# A nanobody against a DUF1398 protein

A phenylalanine at the start of a helix marks this site on a DUF1398 domain-containing protein from Alphaproteobacteria. It belongs to an aromatic patch, with aspartates close by in the sequence.

Target sequence: MTEEQKAVALACLRGAEDDSIAFPDGVGRLLAAGFERYAIDYARATAFYYLPSGESVELSANRIDAVIGERLDVIALRAAITEAQANGPDYSYARFSMKAMTAGCAGYLVSFSGRRALYWGRTGETHVEHFPD

Starting nanobody: QVQLQESGGGLVQAGGSLRLSCAASRSVFRGARFNWYRQPPGMQRELVATIRSDGDTDYADSVKGRFTISRDRARNTVYLQMNSLKPEDTGVYYCNAERYFGMSFGAVDYWGQGTQVTVSS

Computed backbone of the complex, before any changes:
């Protein structure tokens, strides 16, 4: 993995965390740099970015101060995912993450090749959000 | 409630320059893509320039090399610097913000009210 690729992953992570980079722009930059997927683990405060070759980089993510709910509440998770589209002026990645964790989300994976986001919980329950098309 | 406000339009001679401003609210500015559109007299609105949230820019062929889109994060403002203006550049210029929240490809669109640009020969 090149230093340029690692720099793109770090920039996209920080831009997502401080709400300065829109999700489609982050996906586009990661794809252009050759990444196929990334994942966030809330308990470890860690992000993982993967190439199709199997190479990866591990980055420290911001720690979210919230308890991860015992089971996955899909209704609450969906509400957190779509809240920004209801014009929530206080929306931020940190608030989304707190709501997702309270709803039982322990982490997620965004697959560009699979065109989906997979949210997973402490029980192994999952929820999939597909990319549009 | 007004989320975007354009300014800086006016009358200018061909070959002149203008700088348009689009002041955005804090809630709209962060994480948005910004577009400038224009509507020439009697014509449909057309895309002129785009600045992505990551800073990448794109331009319509008709303005490439003459117009520059930029932003000032400290002032929550997007600019369109228009140089070498032509009578064909005459129209109402609109600022548009595409605001994305979370891990979503669906945007919330915000539009300004427009600012008139008139280029005399």
């Amino acid at each position: 993995m090149t230093e340029e690729q690692k720099a793109v992953a770090l920039a996209c992570l920080r831009g997502a965390e401080d709400d300065s980079i829109a999700f489609p722009d982050g996906v586009g930059r990661l794809l252009a740099a050759g990444f196929e997927r990334y994942a966030i683990d809330y308990a470890r405060a860690t992000a993982f970015y993967y190439l199709p070759s199997g190479e990866s980089v591990e980055l420290s993510a911001n720690r979210i101060d919230a308890v991860i709910g015992e089971r996955l509440d899909v209704i609450a998770l969906r509400a957190a995912i779509t809240e920004a589209q209801a014009n929530g002026p206080d929306y931020s990645y940190a608030r989304f993450s707190m709501k997702a964790m309270t709803a039982g989300c322990a982490g997620y994976l965004v697959s560009f090749s699979g065109r989906r986001a997979l949210y997973w919980g402490r029980t192994g329950e999952t929820h999939v959000e597909h990319f549009p098309d | 409630q007004v989320q975007l406000q354009e300014s800086g339009g006016g009358l200018v001679q061909a070959g002149g320059s203008l700088r348009l401003s689009c002041a955005a609210s804090r809630s709209v500015f962060r994480g948005a893509r910004f577009n400038w559109y224009r509507q020439p007299p009697g014509m449909q609105r057309e895309l002129v320039a785009t600045i992505r949230s990551d800073g990448d820019t794109d331009y319509a062929d008709s303005v490439k090399g003459r117009f520059t889109i930029s932003r000032d994060r400290a002032r929550n403002t997007v600019y369109l610097q228009m140089n070498s203006l032509k009578p064909e550049d005459t129209g109402v210029y609109y600022c548009n913000a595409e605001r994305y929240f979370g891990m979503s490809f669906g945007a919330v669109d915000y539009w300004g009210q427009g600012t008139q640009v008139t280029v005399s020969s």

Every structure and every effect on binding described here is predicted by computation, not measured. Numbering runs sequentially along each chain and follows no antibody scheme.

Initially, the nanobody's CDR3 loop covers that phenylalanine, target F23, while CDR1 and CDR2 meet target D19 and D25. All mutations are in the binder, and each variant is compared with its parent, the best design so far.

## CDR3 and the aromatic patch

Q: What does R52D/Y100F/V108T do to the starting design?

A: Predicted affinity decreases sharply, and no reliable pose emerges. Binder R52 forms a salt bridge with target D25, so an aspartate could turn attraction into repulsion, although the other mutations may contribute.

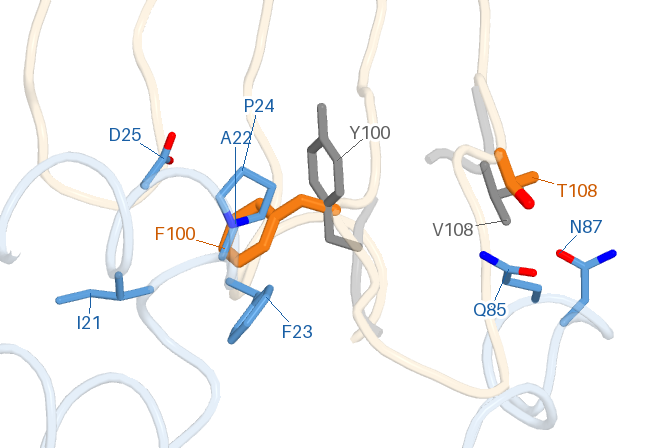
Y100F and V108T overlaid on the parent's pose near target A22, P24 and N87, with old side chains gray, new ones orange and target residues blue. Only one of the repeated predictions is pictured each time, with dashes for its possible hydrogen bonds; a bond that most other predictions lack is treated as absent in the text.

Q: How does S27T/Y100G/G102A/F105N fare?

A: It is far less likely to bind, by the model, and its placement is uncertain. Binder Y100 rests against target A22 and P24, and binder F105 against target F23, P24, V27, F131 and P132. Removing both rings probably sacrifices much nonpolar contact.

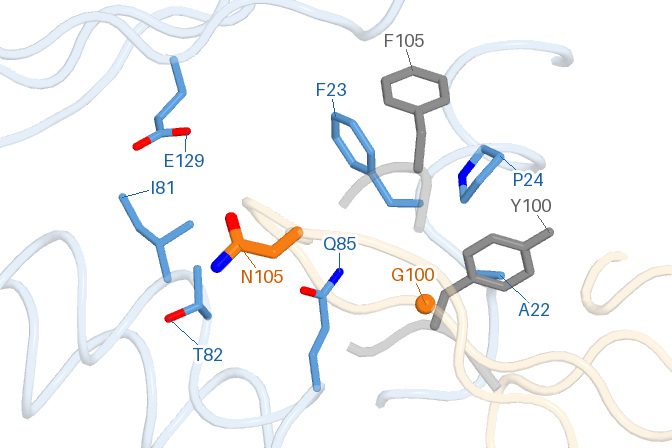
F105N and Y100G overlaid on the parent's pose near target A22, F23 and P24.

Q: What about Y100I/F105W/Y110F?

A: Predicted affinity is much lower, with no dependable pose. The new residues are all hydrophobic, which suggests that shape matters too. Y110F also removes the hydroxyl available to hydrogen-bond with target N87.

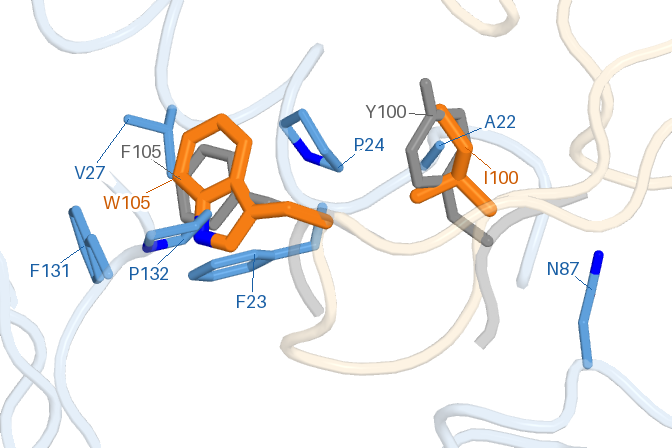
F105W and Y100I beside target F23, P24 and F131.

Q: What follows from R99K/M103F?

A: Predicted affinity decreases. Binder F103 meets target F23, F96, Y108 and Y119 just as methionine does, and neither residue at 99 holds a steady contact. The contacts leave this loss unexplained.

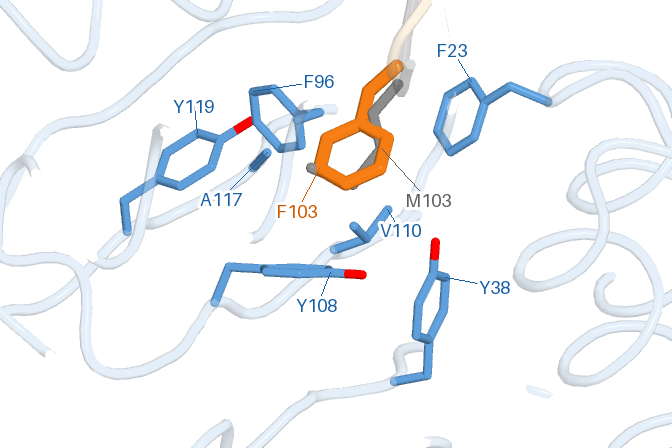
M103F among target F23, F96, Y108 and Y119.

Q: And R99K/F101G/M103F?

A: Predicted affinity increases, making this the new parent. Binder position 101 gives up its packing against target Y91, binder K99 gains a backbone hydrogen bond to target N87, and binder F103 lies against target F23, F96 and Y108. Only F101G separates this variant from the previous one, so it earns the credit in this background. Glycine may let the loop settle closer to the target.

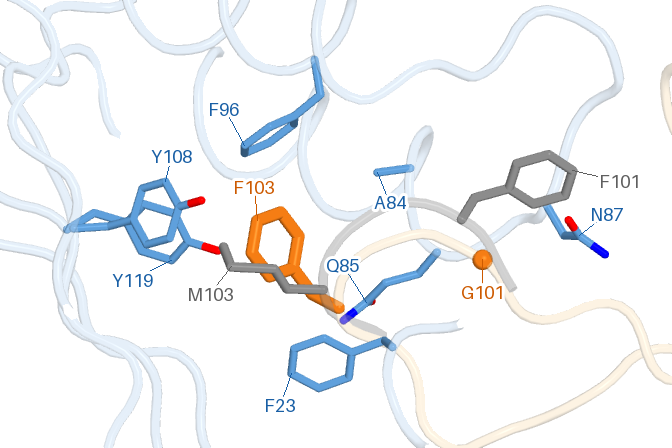
M103F and F101G near target F23, A84, N87 and F96.

## The polar rim and the CDR3 tip

Q: What happens when this parent takes S53H/D54N/F103S?

A: The mutations are predicted to destabilize the complex greatly, leaving its geometry unresolved. Binder S53 hydrogen-bonds to target A22 and D25, where histidine may not fit. The variant also removes the charge that pairs with target R29 and a ring from the aromatic patch.

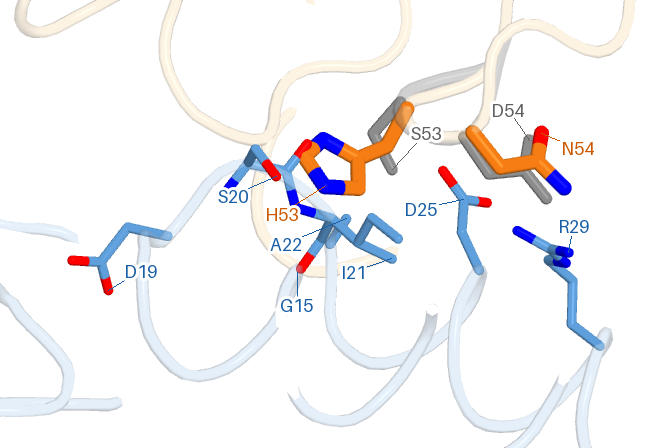
S53H and D54N superimposed on the parent's pose near target A22, D25 and R29.

Q: How does R30N/K99F/Y100W compare?

A: Predicted affinity is far lower, and no clear pose forms. Asparagine cannot keep binder R30's salt bridge to target D19, and tryptophan may crowd target A22 and P24. The effects cannot be separated.

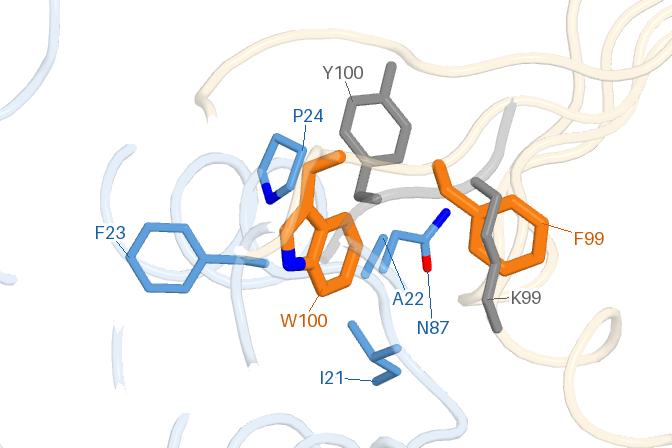
Y100W and K99F superimposed on the parent's pose near target A22, P24 and N87.

Q: What is the effect of G31D/F105L?

A: By the model, the variant is much less likely to bind and cannot be placed reliably. Binder G31 shares a backbone hydrogen bond with target D19, so aspartate could bring like charges together. Leucine may also cover less of the patch around target F23.

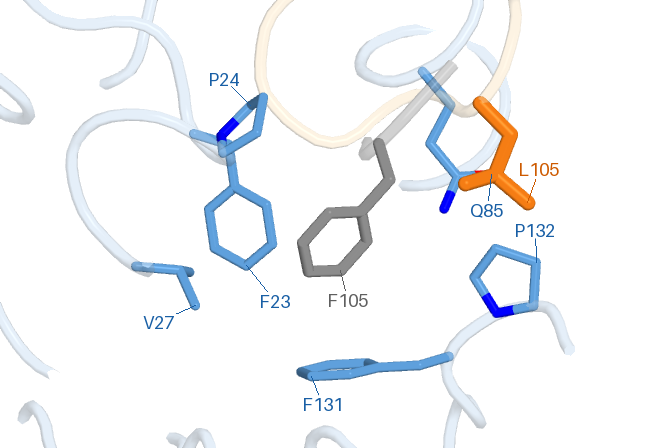
F105L overlaid on the parent's pose near target F23, P24 and F131.

Q: Does D54E/G102S make a difference?

A: Predicted affinity decreases steeply. Binder E54 lacks the aspartate's salt bridge to target R29 yet stays near the negative target D25. Binder position 102 trades its backbone hydrogen bond with target A84 for a bond to target Y91. These changes apparently outweigh binder F103's added contact with target V110.

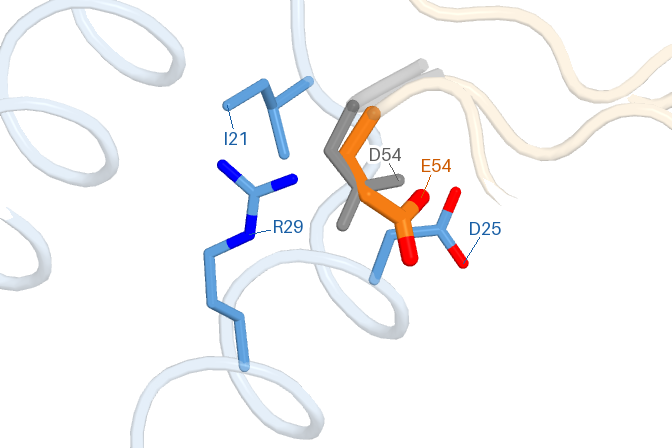
D54E beside target I21, D25 and R29.

Q: Where does F103T/S104E lead?

A: To much lower predicted affinity, without a trustworthy pose. Threonine is probably too small and polar to replace a ring against target F23, F96 and Y108. Glutamate adds bulk and charge where binder S104 meets target Q85.

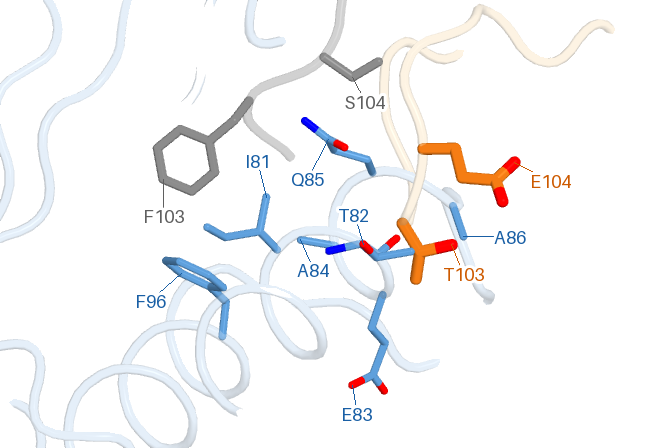
F103T and S104E overlaid on the parent's pose near target Q85 and F96.

## Around target D19, A84 and Y91

Q: What does S27M/G31Y do?

A: Predicted affinity is lower. Binder M27 reaches target P89, binder Y31 spreads over target D19 through A22, N87 and Y91, and binder R30 gains hydrogen bonds. The backbone pairing of position 31 with target D19 gives way to a different hydrogen bond, but the contacts offer no clear explanation.

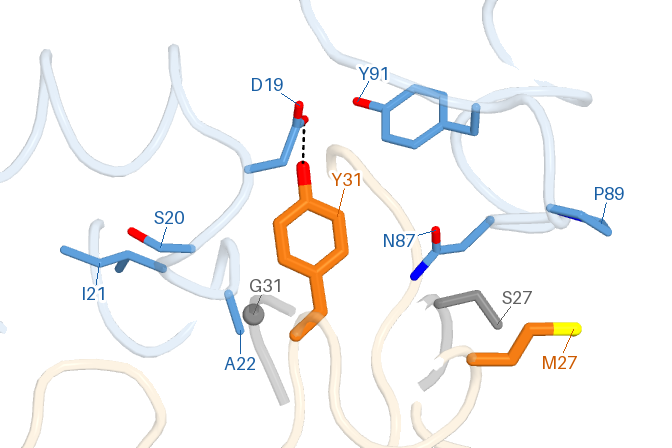
G31Y and S27M near target D19, P89 and Y91.

Q: How does S27D/G31L/R33G/G102L turn out?

A: It is predicted to destabilize the complex. Binder L102 keeps the backbone bond to target A84 and adds packing against target Y91 and S92. However, the binder loses its R33 salt bridge to target D25, its backbone bond to target D19, and contacts with target V27 and Y108. Those losses may dominate.

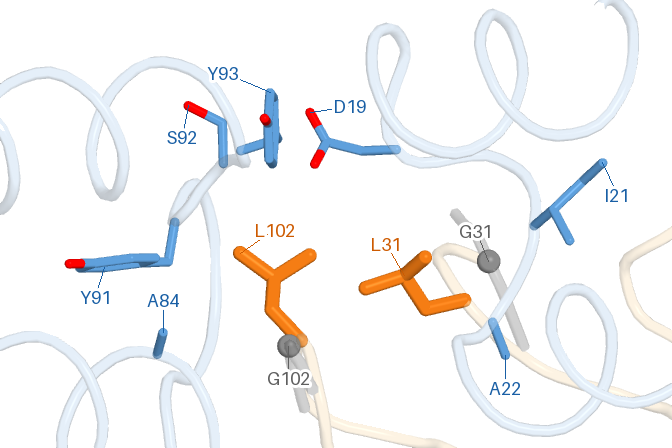
G102L and G31L near target D19, A84 and Y91.

Q: What comes of G101L/S104G?

A: Predicted affinity decreases greatly, and the pose becomes uncertain. Binder G101 only grazes target F23, A84, Q85 and N87, but a side chain there could disturb the loop's fit. S104G also removes the side chain beside target Q85.

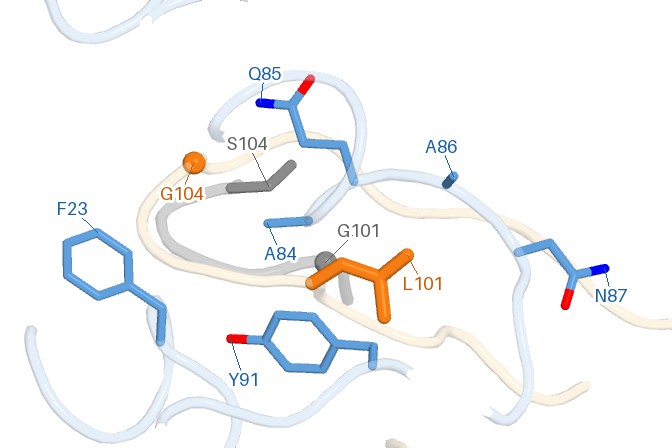
G101L and S104G beside target A84, Q85 and N87.

Q: And R30V/Y100T/G101A?

A: The model finds it far less likely to bind and gives no firm pose. Valine cannot form a salt bridge with target D19, and threonine offers target A22 and P24 less surface, so alanine's own effect is unknown.

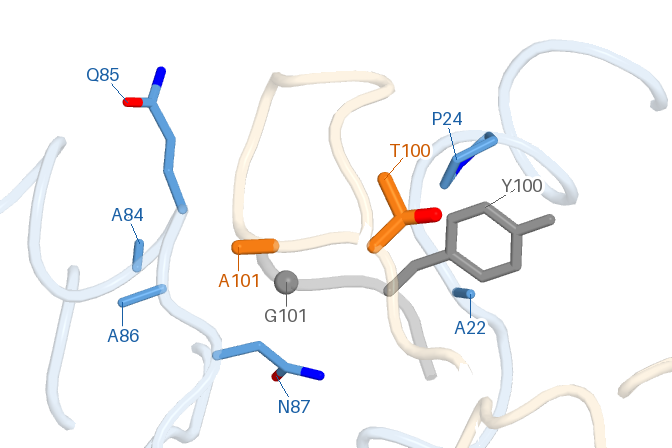
G101A and Y100T near target P24, A84 and N87.

Q: What happens with R30N/Y100L/F103Y?

A: Predicted affinity is much lower, with no settled placement. The charge facing target D19 and the ring over target P24 both disappear. Tyrosine may also bury an unpartnered hydroxyl near target F96.

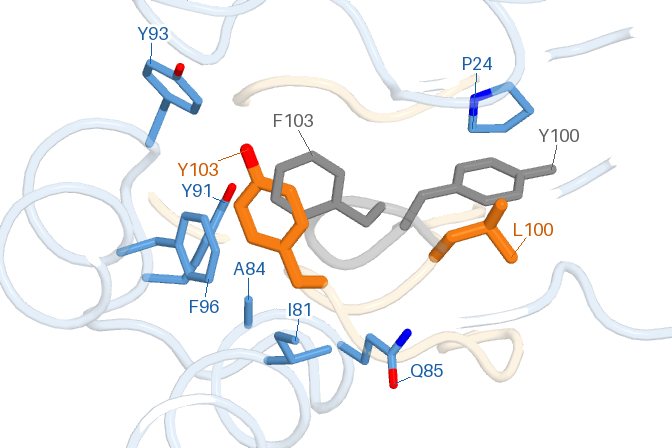
F103Y and Y100L superimposed on the parent's pose near target P24, Y93 and F96.

Q: How does F29Y/G31R/A32S/R52S fare?

A: Predicted affinity is higher, and all four mutations carry forward. Binder R31 forms a salt bridge with target D19 and lies against target A22 and Y91, while binder R73 pairs with target D18. Matching these acids plausibly offsets the loss of binder R52's bridge to target D25 and some packing against target V27 and R29. Binder Y29 and S32 make no lasting contact, though no mutation is tested alone.

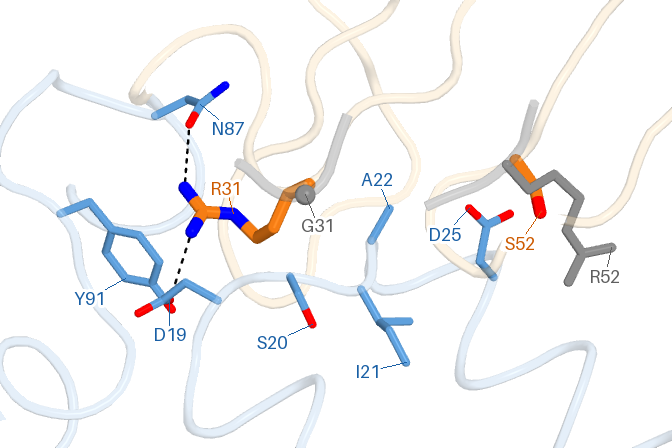
G31R and R52S near target D19, A22, D25 and Y91.

Q: What does G102L/G106T do to this parent?

A: The pair is predicted to stabilize the complex and is kept. Binder L102 retains the backbone bond to target A84 and nestles against target A84, Y91, S92 and Y93. Binder R30 gains bonds to the backbone of target D90 and Y91, while binder F103 leaves target Y108. Leucine seems the likelier contributor, since binder T106 has no steady contact, but its earlier appearance in a losing variant suggests that context matters.

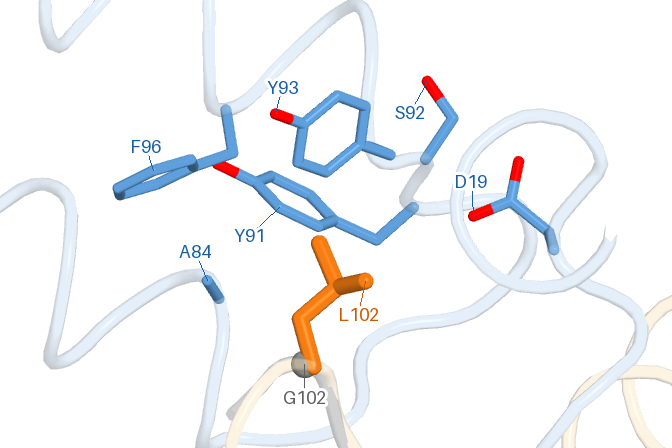
G102L among target A84, Y91, S92 and Y93.

## Target D25 and N87

Q: What is the result of S53G/G101R/V108L?

A: Predicted affinity decreases sharply, so the parent stays. Binder G53 loses serine's hydrogen bonds to target A22 and D25. Binder R101 bonds to the backbone of target Q85 and A86, but binder K99 loses its hold on target N87. The new bonds apparently cannot replace the old.

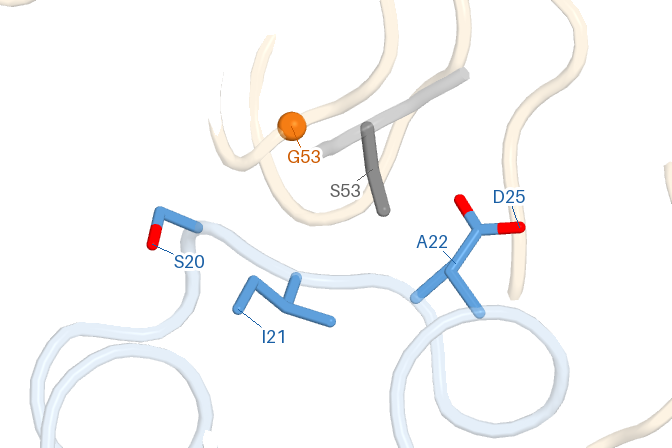
S53G beside target I21, A22 and D25.

## The whole interface

The best design carries F29Y/G31R/A32S/R52S/R99K/F101G/G102L/M103F/G106T. Its predicted affinity is far higher than the starting design's, and its interface is modelled with confidence.

Its sequence: QVQLQESGGGLVQAGGSLRLSCAASRSVYRRSRFNWYRQPPGMQRELVATISSDGDTDYADSVKGRFTISRDRARNTVYLQMNSLKPEDTGVYYCNAEKYGLFSFTAVDYWGQGTQVTVSS

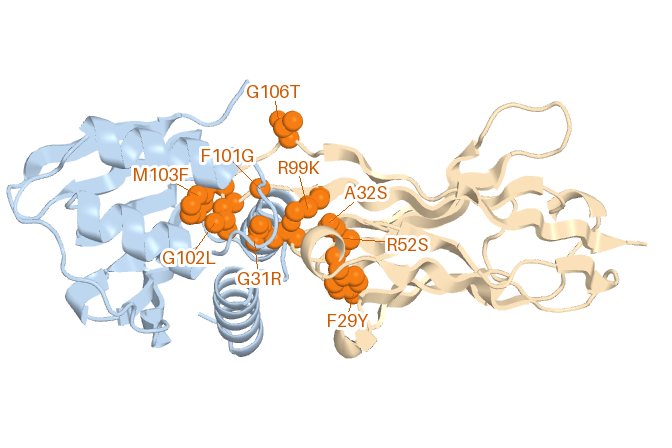
The final complex, with the target pale blue, the binder pale orange and side chains that differ from the start as orange spheres.

The predictions favor a hydrophobic CDR3: tyrosine at 100 over target A22 and P24, phenylalanines at 103 and 105 around target F23, and leucine at 102 against target Y91 and Y93. Glycine at 101 is the only choice isolated by a direct comparison, and the rest are inferred from grouped mutations.

At the rim, they favor binder arginines at 30 and 31 facing target D19 and at 33 facing target D25, a small hydrogen-bonding serine at 53, and aspartate at 54 paired with target R29. They disfavor variants that put acids beside the target's aspartates, replace the rings at binder 100 or 105, put polar residues at 103, or restore a side chain at 101. Added contacts tend not to raise predicted affinity when they cost established salt bridges or backbone hydrogen bonds.